Nanobody substitutions against a helix-turn-helix protein

The target was a sigma factor-like helix-turn-helix DNA-binding protein from Brevibacillus laterosporus. Its site spanned helices and adjoining loops, with a mix of aliphatic, aromatic and charged side chains.

Target sequence: MLIDLAEAIERAGLTDREREALYYVYERDMTAREAARIMGINEPRAGTLIANGINRIVSVFSVWNYGEVTIEEAA

Starting nanobody: EVQLVESGGGLVQPGRSLTLSCAASGSINSNIPMGWYRQAPGKQRELVAAIIAGKTNYADSVKGRFTISRDNAKNSIYLQMNSLRPEDTALYYCARLSLLSLNPRYWGQGTQVTVSS

Every structure and binding outcome here was computed, not measured. Numbering runs sequentially along each chain, without an antibody scheme. Each candidate was compared with the reference, the best design so far, and its substitutions were kept only if it ranked higher.

(1) We began with Asn57→Glu and Leu99→Phe. In CDR2, Asn57 hydrogen-bonded to the target backbone at Phe61 and Trp64; in CDR3, Leu99 lay against target Leu22, Tyr26, Ile54 and Ile57. Under this pair, predicted affinity moved downward. No reliable pose emerged, so lost hydrogen bonds and an oversized ring were both possible causes.

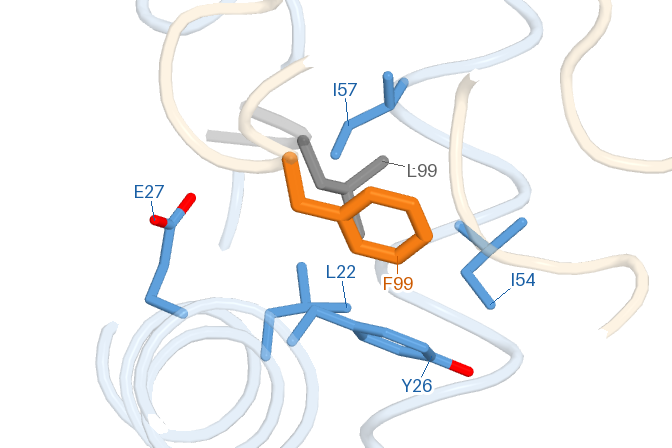
Leu99→Phe near target Leu22, Tyr26, Ile54 and Ile57, with the old side chain gray, the new one orange and target residues blue. These views use one predicted model apiece and draw its polar contacts as dashes; the discussion ignores those that don't recur across predictions.

(2) Asn103→Asp changed a CDR3 residue with no consistent target contact. With it introduced, modelled binding stayed about the same. The aspartate found no partner either, which probably explained the tolerance, although framework Lys63 gained a hydrogen bond to the backbone of target Tyr66.

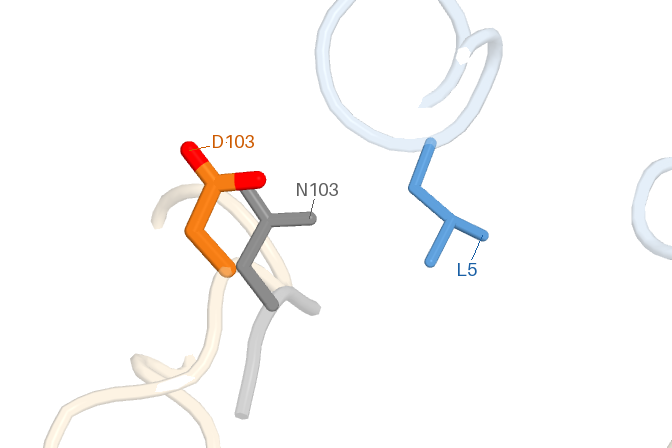
Asn103→Asp, shown with target Leu5.

(3) Ile52→Glu and Tyr58→Phe both fell in CDR2. Ile52 rested on target Val58 and Phe61, while Tyr58 grazed target Tyr66. Per the model, the pair probably lowered affinity greatly. The nanobody could not be placed with confidence. Putting a carboxylate against a nonpolar patch seemed the likelier cause, though neither substitution was tested alone.

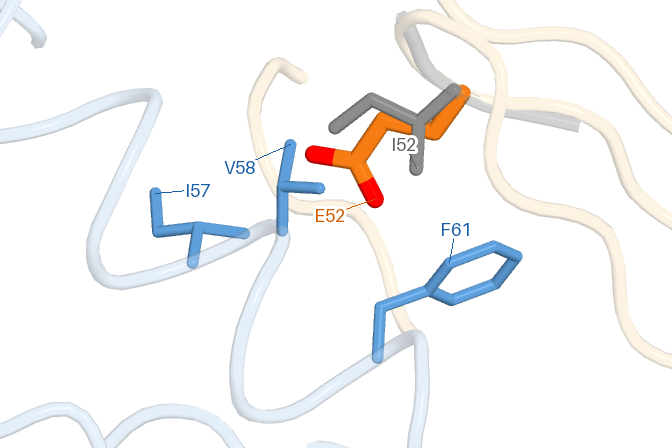
Ile52→Glu laid onto the reference pose, beside target Ile57, Val58 and Phe61.

(4) Ser101→Thr added a methyl group where CDR3 brushed target Leu5, Ala6 and Ile9. So, candidate versus reference: they were predicted to bind about equally. Threonine skimmed only the first two of those residues, apparently too lightly to matter.

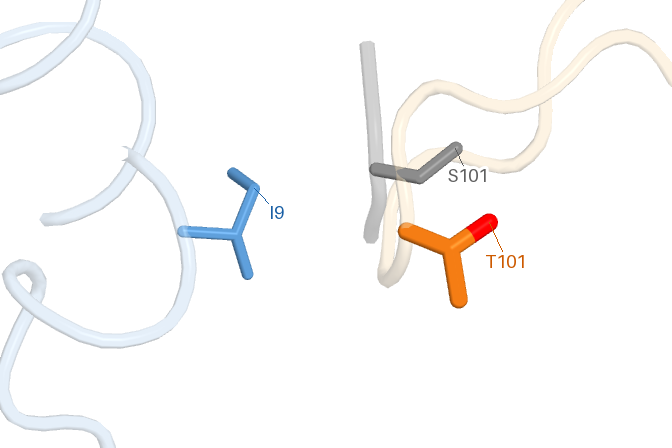
Ser101→Thr, shown with target Ile9.

(5) Next came Asn57→Met with Pro104→Ala. Besides its hydrogen bonds, Asn57 leaned on target Phe61 and Tyr66; Pro104, in CDR3, had no lasting contact. This candidate's computed binding was weaker than the reference's, and its pose was uncertain. Methionine could not reproduce the amide's hydrogen bonds, but removing proline might also have loosened CDR3.

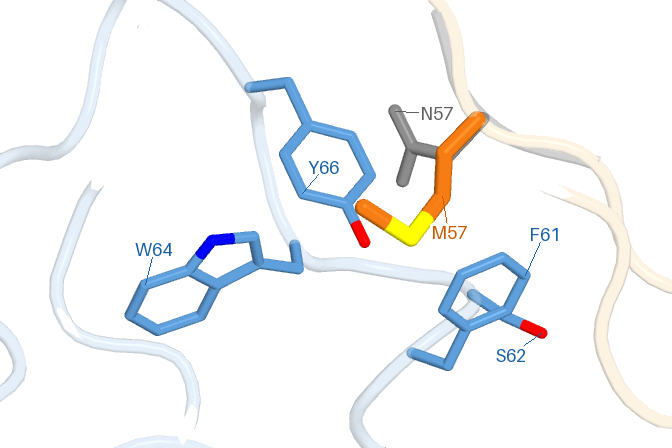
Asn57→Met laid onto the reference pose, among target Phe61, Ser62, Trp64 and Tyr66.

(6) Ser98→Val replaced a CDR3 serine that hydrogen-bonded to target Glu27. Under this substitution, predicted affinity moved upward, and the candidate became the reference. Valine sat against Glu27, and binder Leu102 gained contacts with target Ile57 and Phe61. A beta-branched residue restricts the backbone, which may have seated the loop better.

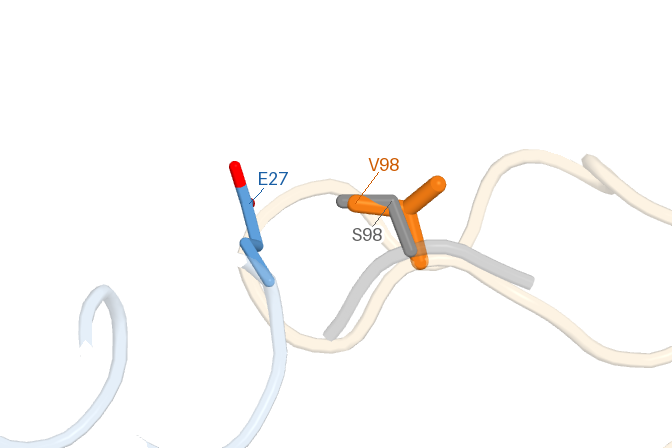
Ser98→Val beside target Glu27.

(7) Val98→Thr and Leu99→Ile came together. Val98 touched target Glu27, and Leu99 occupied the patch formed by target Leu22, Tyr26, Ile54 and Ile57. With both introduced, modelled binding improved greatly, making this the reference. Thr98 hardly reached Glu27, but Ile99 kept the patch, and both it and binder Leu100 now lay against Glu27 and hydrogen-bonded to it through their backbones. Binder Arg105 also bonded to that glutamate's backbone. Adjacent beta-branched residues perhaps shaped the loop to fit, though the credit could not be divided.

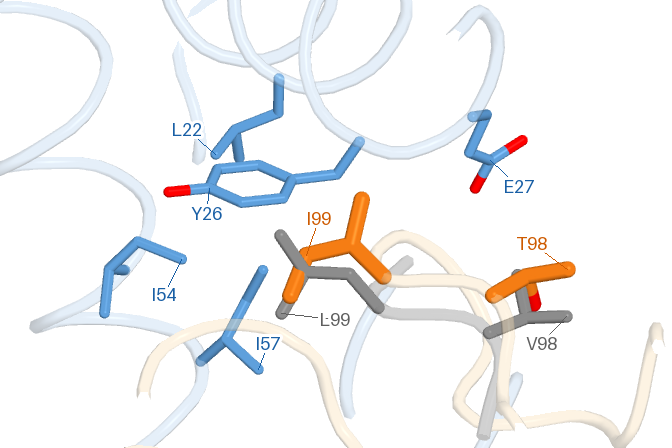
Val98→Thr and Leu99→Ile with target Leu22, Tyr26, Glu27, Ile54 and Ile57.

(8) Ala50→Val altered a CDR2 contact with target Phe61, while Ile99→Lys altered the residue bridging target Glu27 and the nonpolar patch. Per the model, the pair probably cut affinity sharply. No dependable pose remained. Burying lysine's charge was a plausible cost, although valine might also have crowded the aromatic ring.

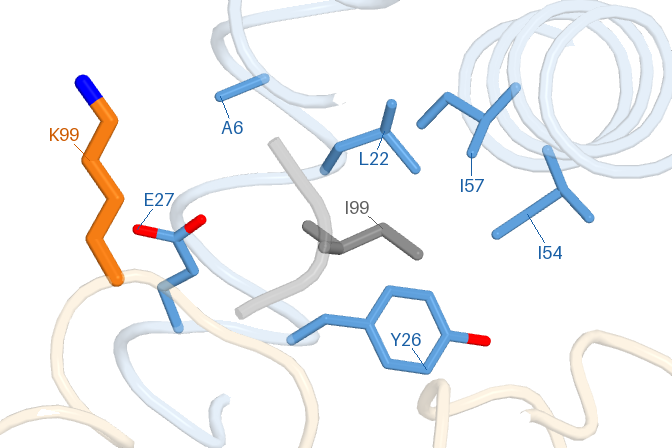
Ile99→Lys laid onto the reference pose, near target Leu22, Tyr26, Glu27, Ile54 and Ile57.

(9) Leu100→Arg changed a CDR3 residue nestled among target Arg19, Leu22, Tyr23 and Glu27. So, against the reference, this candidate was expected to bind far more weakly. Its placement was unresolved, but the position apparently needed a nonpolar side chain, and target Arg19 may have repelled the new charge.

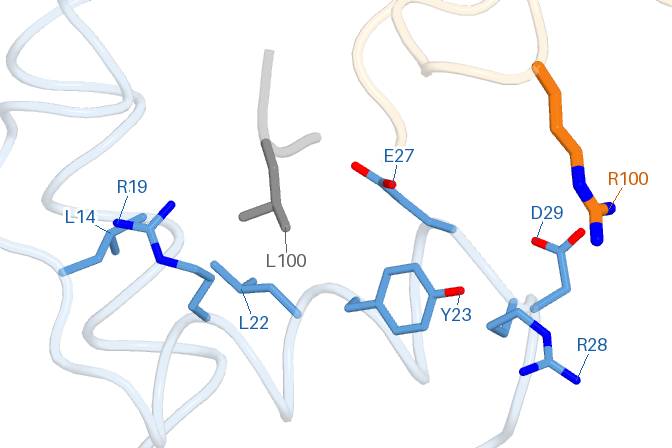
Leu100→Arg laid onto the reference pose, near target Arg19, Leu22, Tyr23 and Glu27.

(10) Lys55→Arg was paired with Ile99→Leu. Lys55, in CDR2, lay across target Val58 and Phe61; Ile99 held the nonpolar patch and target Glu27. Here predicted binding was far weaker than the reference's. Arg55 kept only Phe61, Leu99 lost both its packing and its backbone bond with Glu27, and binder Leu102 left target Phe61. This suggested that branching at binder position 99 mattered, though arginine could have contributed.

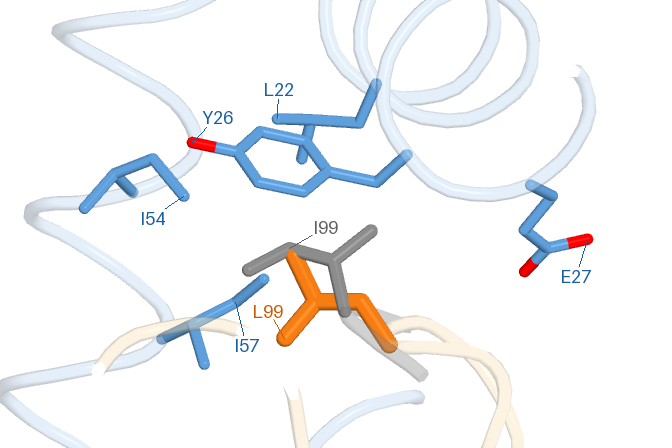
Ile99→Leu among target Leu22, Tyr26, Glu27, Ile54 and Ile57.

(11) Asn31→Leu then accompanied Lys55→Arg. In CDR1, Asn31 hydrogen-bonded to target Tyr26 and touched both it and Ile54; binder Lys55 covered target Val58 and Phe61. Under these substitutions, computed affinity fell steeply. Leu31 retained only packing against Tyr26, whereas Arg55 kept its neighbors and added a hydrogen bond to target Ser62. The CDR1 losses offered the readier explanation, without clearing arginine.

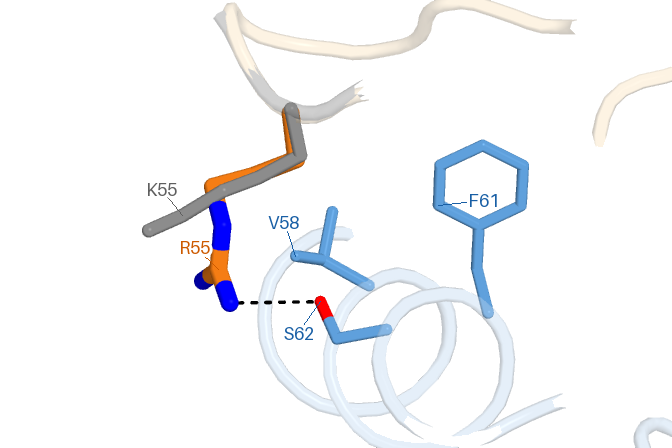
Lys55→Arg beside target Val58, Phe61 and Ser62.

(12) Asn31→Met and Ser101→Asp changed, respectively, the partner of target Tyr26 and Ile54 and a serine now resting on target Ala6. Once they were introduced, modelled binding weakened greatly. Asp101 still touched Ala6, but Met31 lost the hydrogen bond and the Ile54 contact, and binder Ile99 disengaged from target Glu27. Either the missing amide or the added charge might have disturbed the fit.

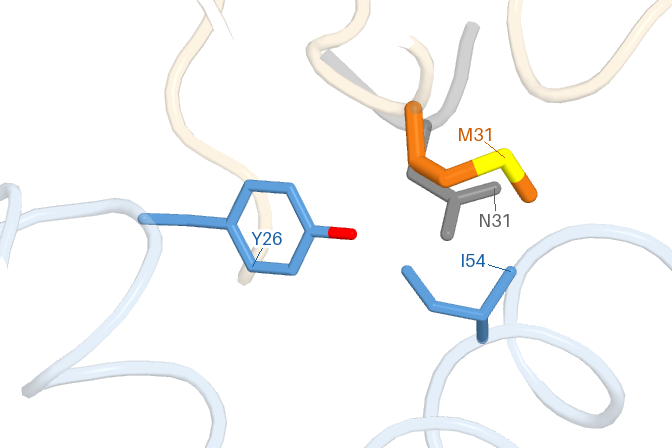
Asn31→Met beside target Tyr26 and Ile54.

(13) Leu102→Phe enlarged a CDR3 side chain contacting target Leu5, Ile9, Ile57 and Phe61. Per the model, it probably left affinity about unchanged, so leucine stayed. The ring met the same residues, suggesting that this nonpolar surface accepted extra bulk without rewarding it.

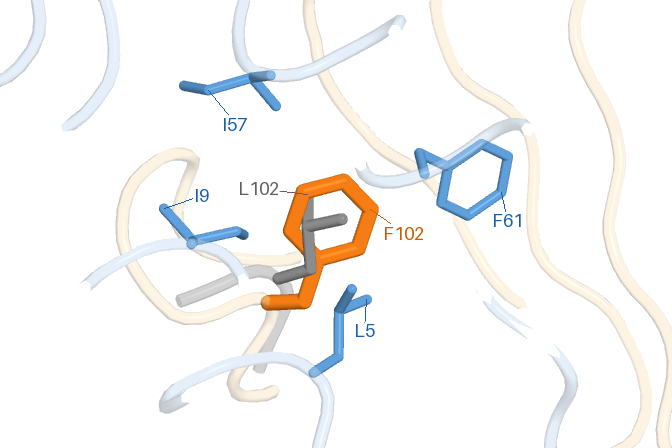
Leu102→Phe among target Leu5, Ile9, Ile57 and Phe61.

(14) Arg96→Pro and Asn103→Asp both lay in CDR3. Arg96 formed a salt bridge with target Asp29 and bonded to the backbone of target Tyr26; Asn103 now grazed target Ala6. So, candidate versus reference: the candidate was predicted to bind far more weakly. Neither new residue held a contact, the pose shifted, and binder Asn31 lost its hydrogen bond. Since Asn103→Asp had been neutral in the starting design, Arg96→Pro was the likelier cause.

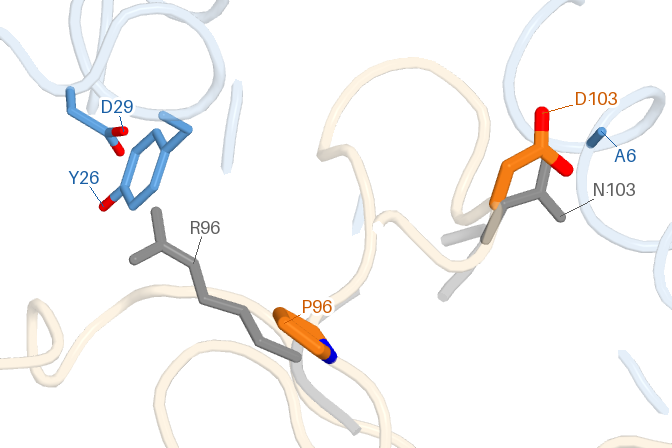
Arg96→Pro and Asn103→Asp with target Ala6, Tyr26 and Asp29.

(15) Asn31→Leu was combined with Thr98→Ser. Asn31 engaged target Tyr26 and Ile54, while Thr98 only brushed target Glu27. This candidate's computed binding was much weaker than the reference's. Leu31 kept both neighbors but lacked the hydrogen bond. Glu27 gained a hydrogen bond from binder Ser98 and a salt bridge with Arg105, yet lost the binder's Ile99 packing and Leu100 backbone bond. The new polar contacts apparently could not offset the losses.

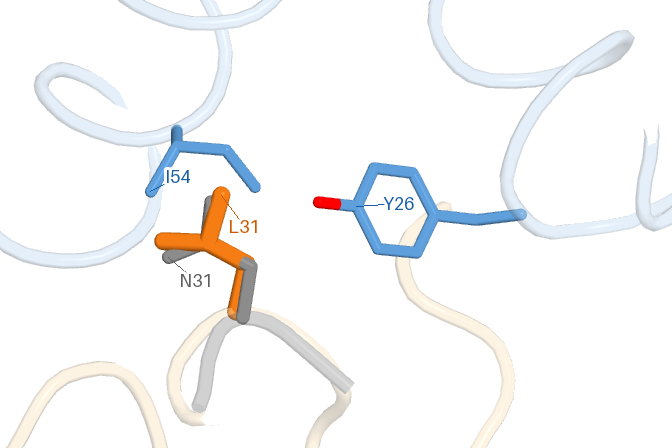
Asn31→Leu beside target Tyr26 and Ile54.

(16) Asn31→Gln lengthened the amide bonded to target Tyr26, and Leu100→Lys replaced the leucine among target Arg19, Leu22, Tyr23 and Glu27. Under this pair, predicted affinity dropped sharply. No trustworthy pose was found. The result echoed Leu100→Arg, pointing to positive charge there, while glutamine's share remained unknown.

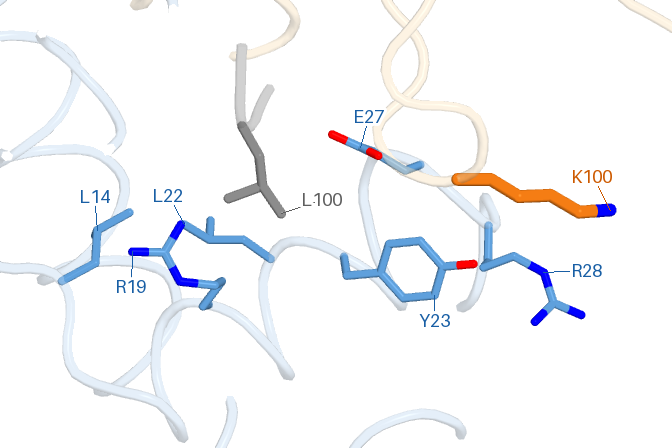
Leu100→Lys laid onto the reference pose, near target Arg19, Leu22, Tyr23 and Glu27.

The best design overall was candidate 7, which differed from the start by Ser98→Thr and Leu99→Ile. It was predicted to bind far better than the start, with moderate confidence in its modelled interface.

Final sequence: EVQLVESGGGLVQPGRSLTLSCAASGSINSNIPMGWYRQAPGKQRELVAAIIAGKTNYADSVKGRFTISRDNAKNSIYLQMNSLRPEDTALYYCARLTILSLNPRYWGQGTQVTVSS

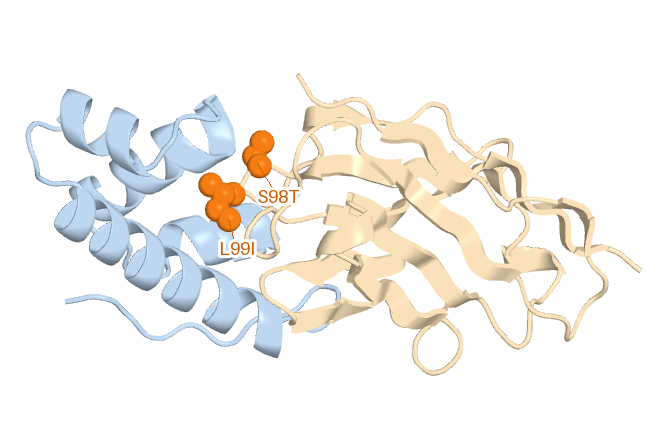
The final complex, with the target pale blue, the binder pale orange and side chains that differ from the start as orange spheres.

What, then, did this target want? The predictions favored a nonpolar CDR3 core: Ile99 against target Leu22, Tyr26, Ile54 and Ile57, Leu100 beside target Tyr23, and leucine or phenylalanine at binder position 102. They favored beta-branched residues at binder positions 98 and 99, with the loop's backbone bonded to target Glu27.

Around that core, the favored binder kept Ala50, Ile52 and Lys55 on target Phe61, the short amide of Asn31 on target Tyr26, Asn57 on the target backbone, and Arg96 paired with target Asp29, although these positions were changed only in paired substitutions. Binder positions 101 and 103 tolerated conservative changes in the starting design. The predictions argued most directly against positive charge at binder position 100, and more tentatively against charge at 52 or 99 and against replacing Asn31, Asn57 or Arg96.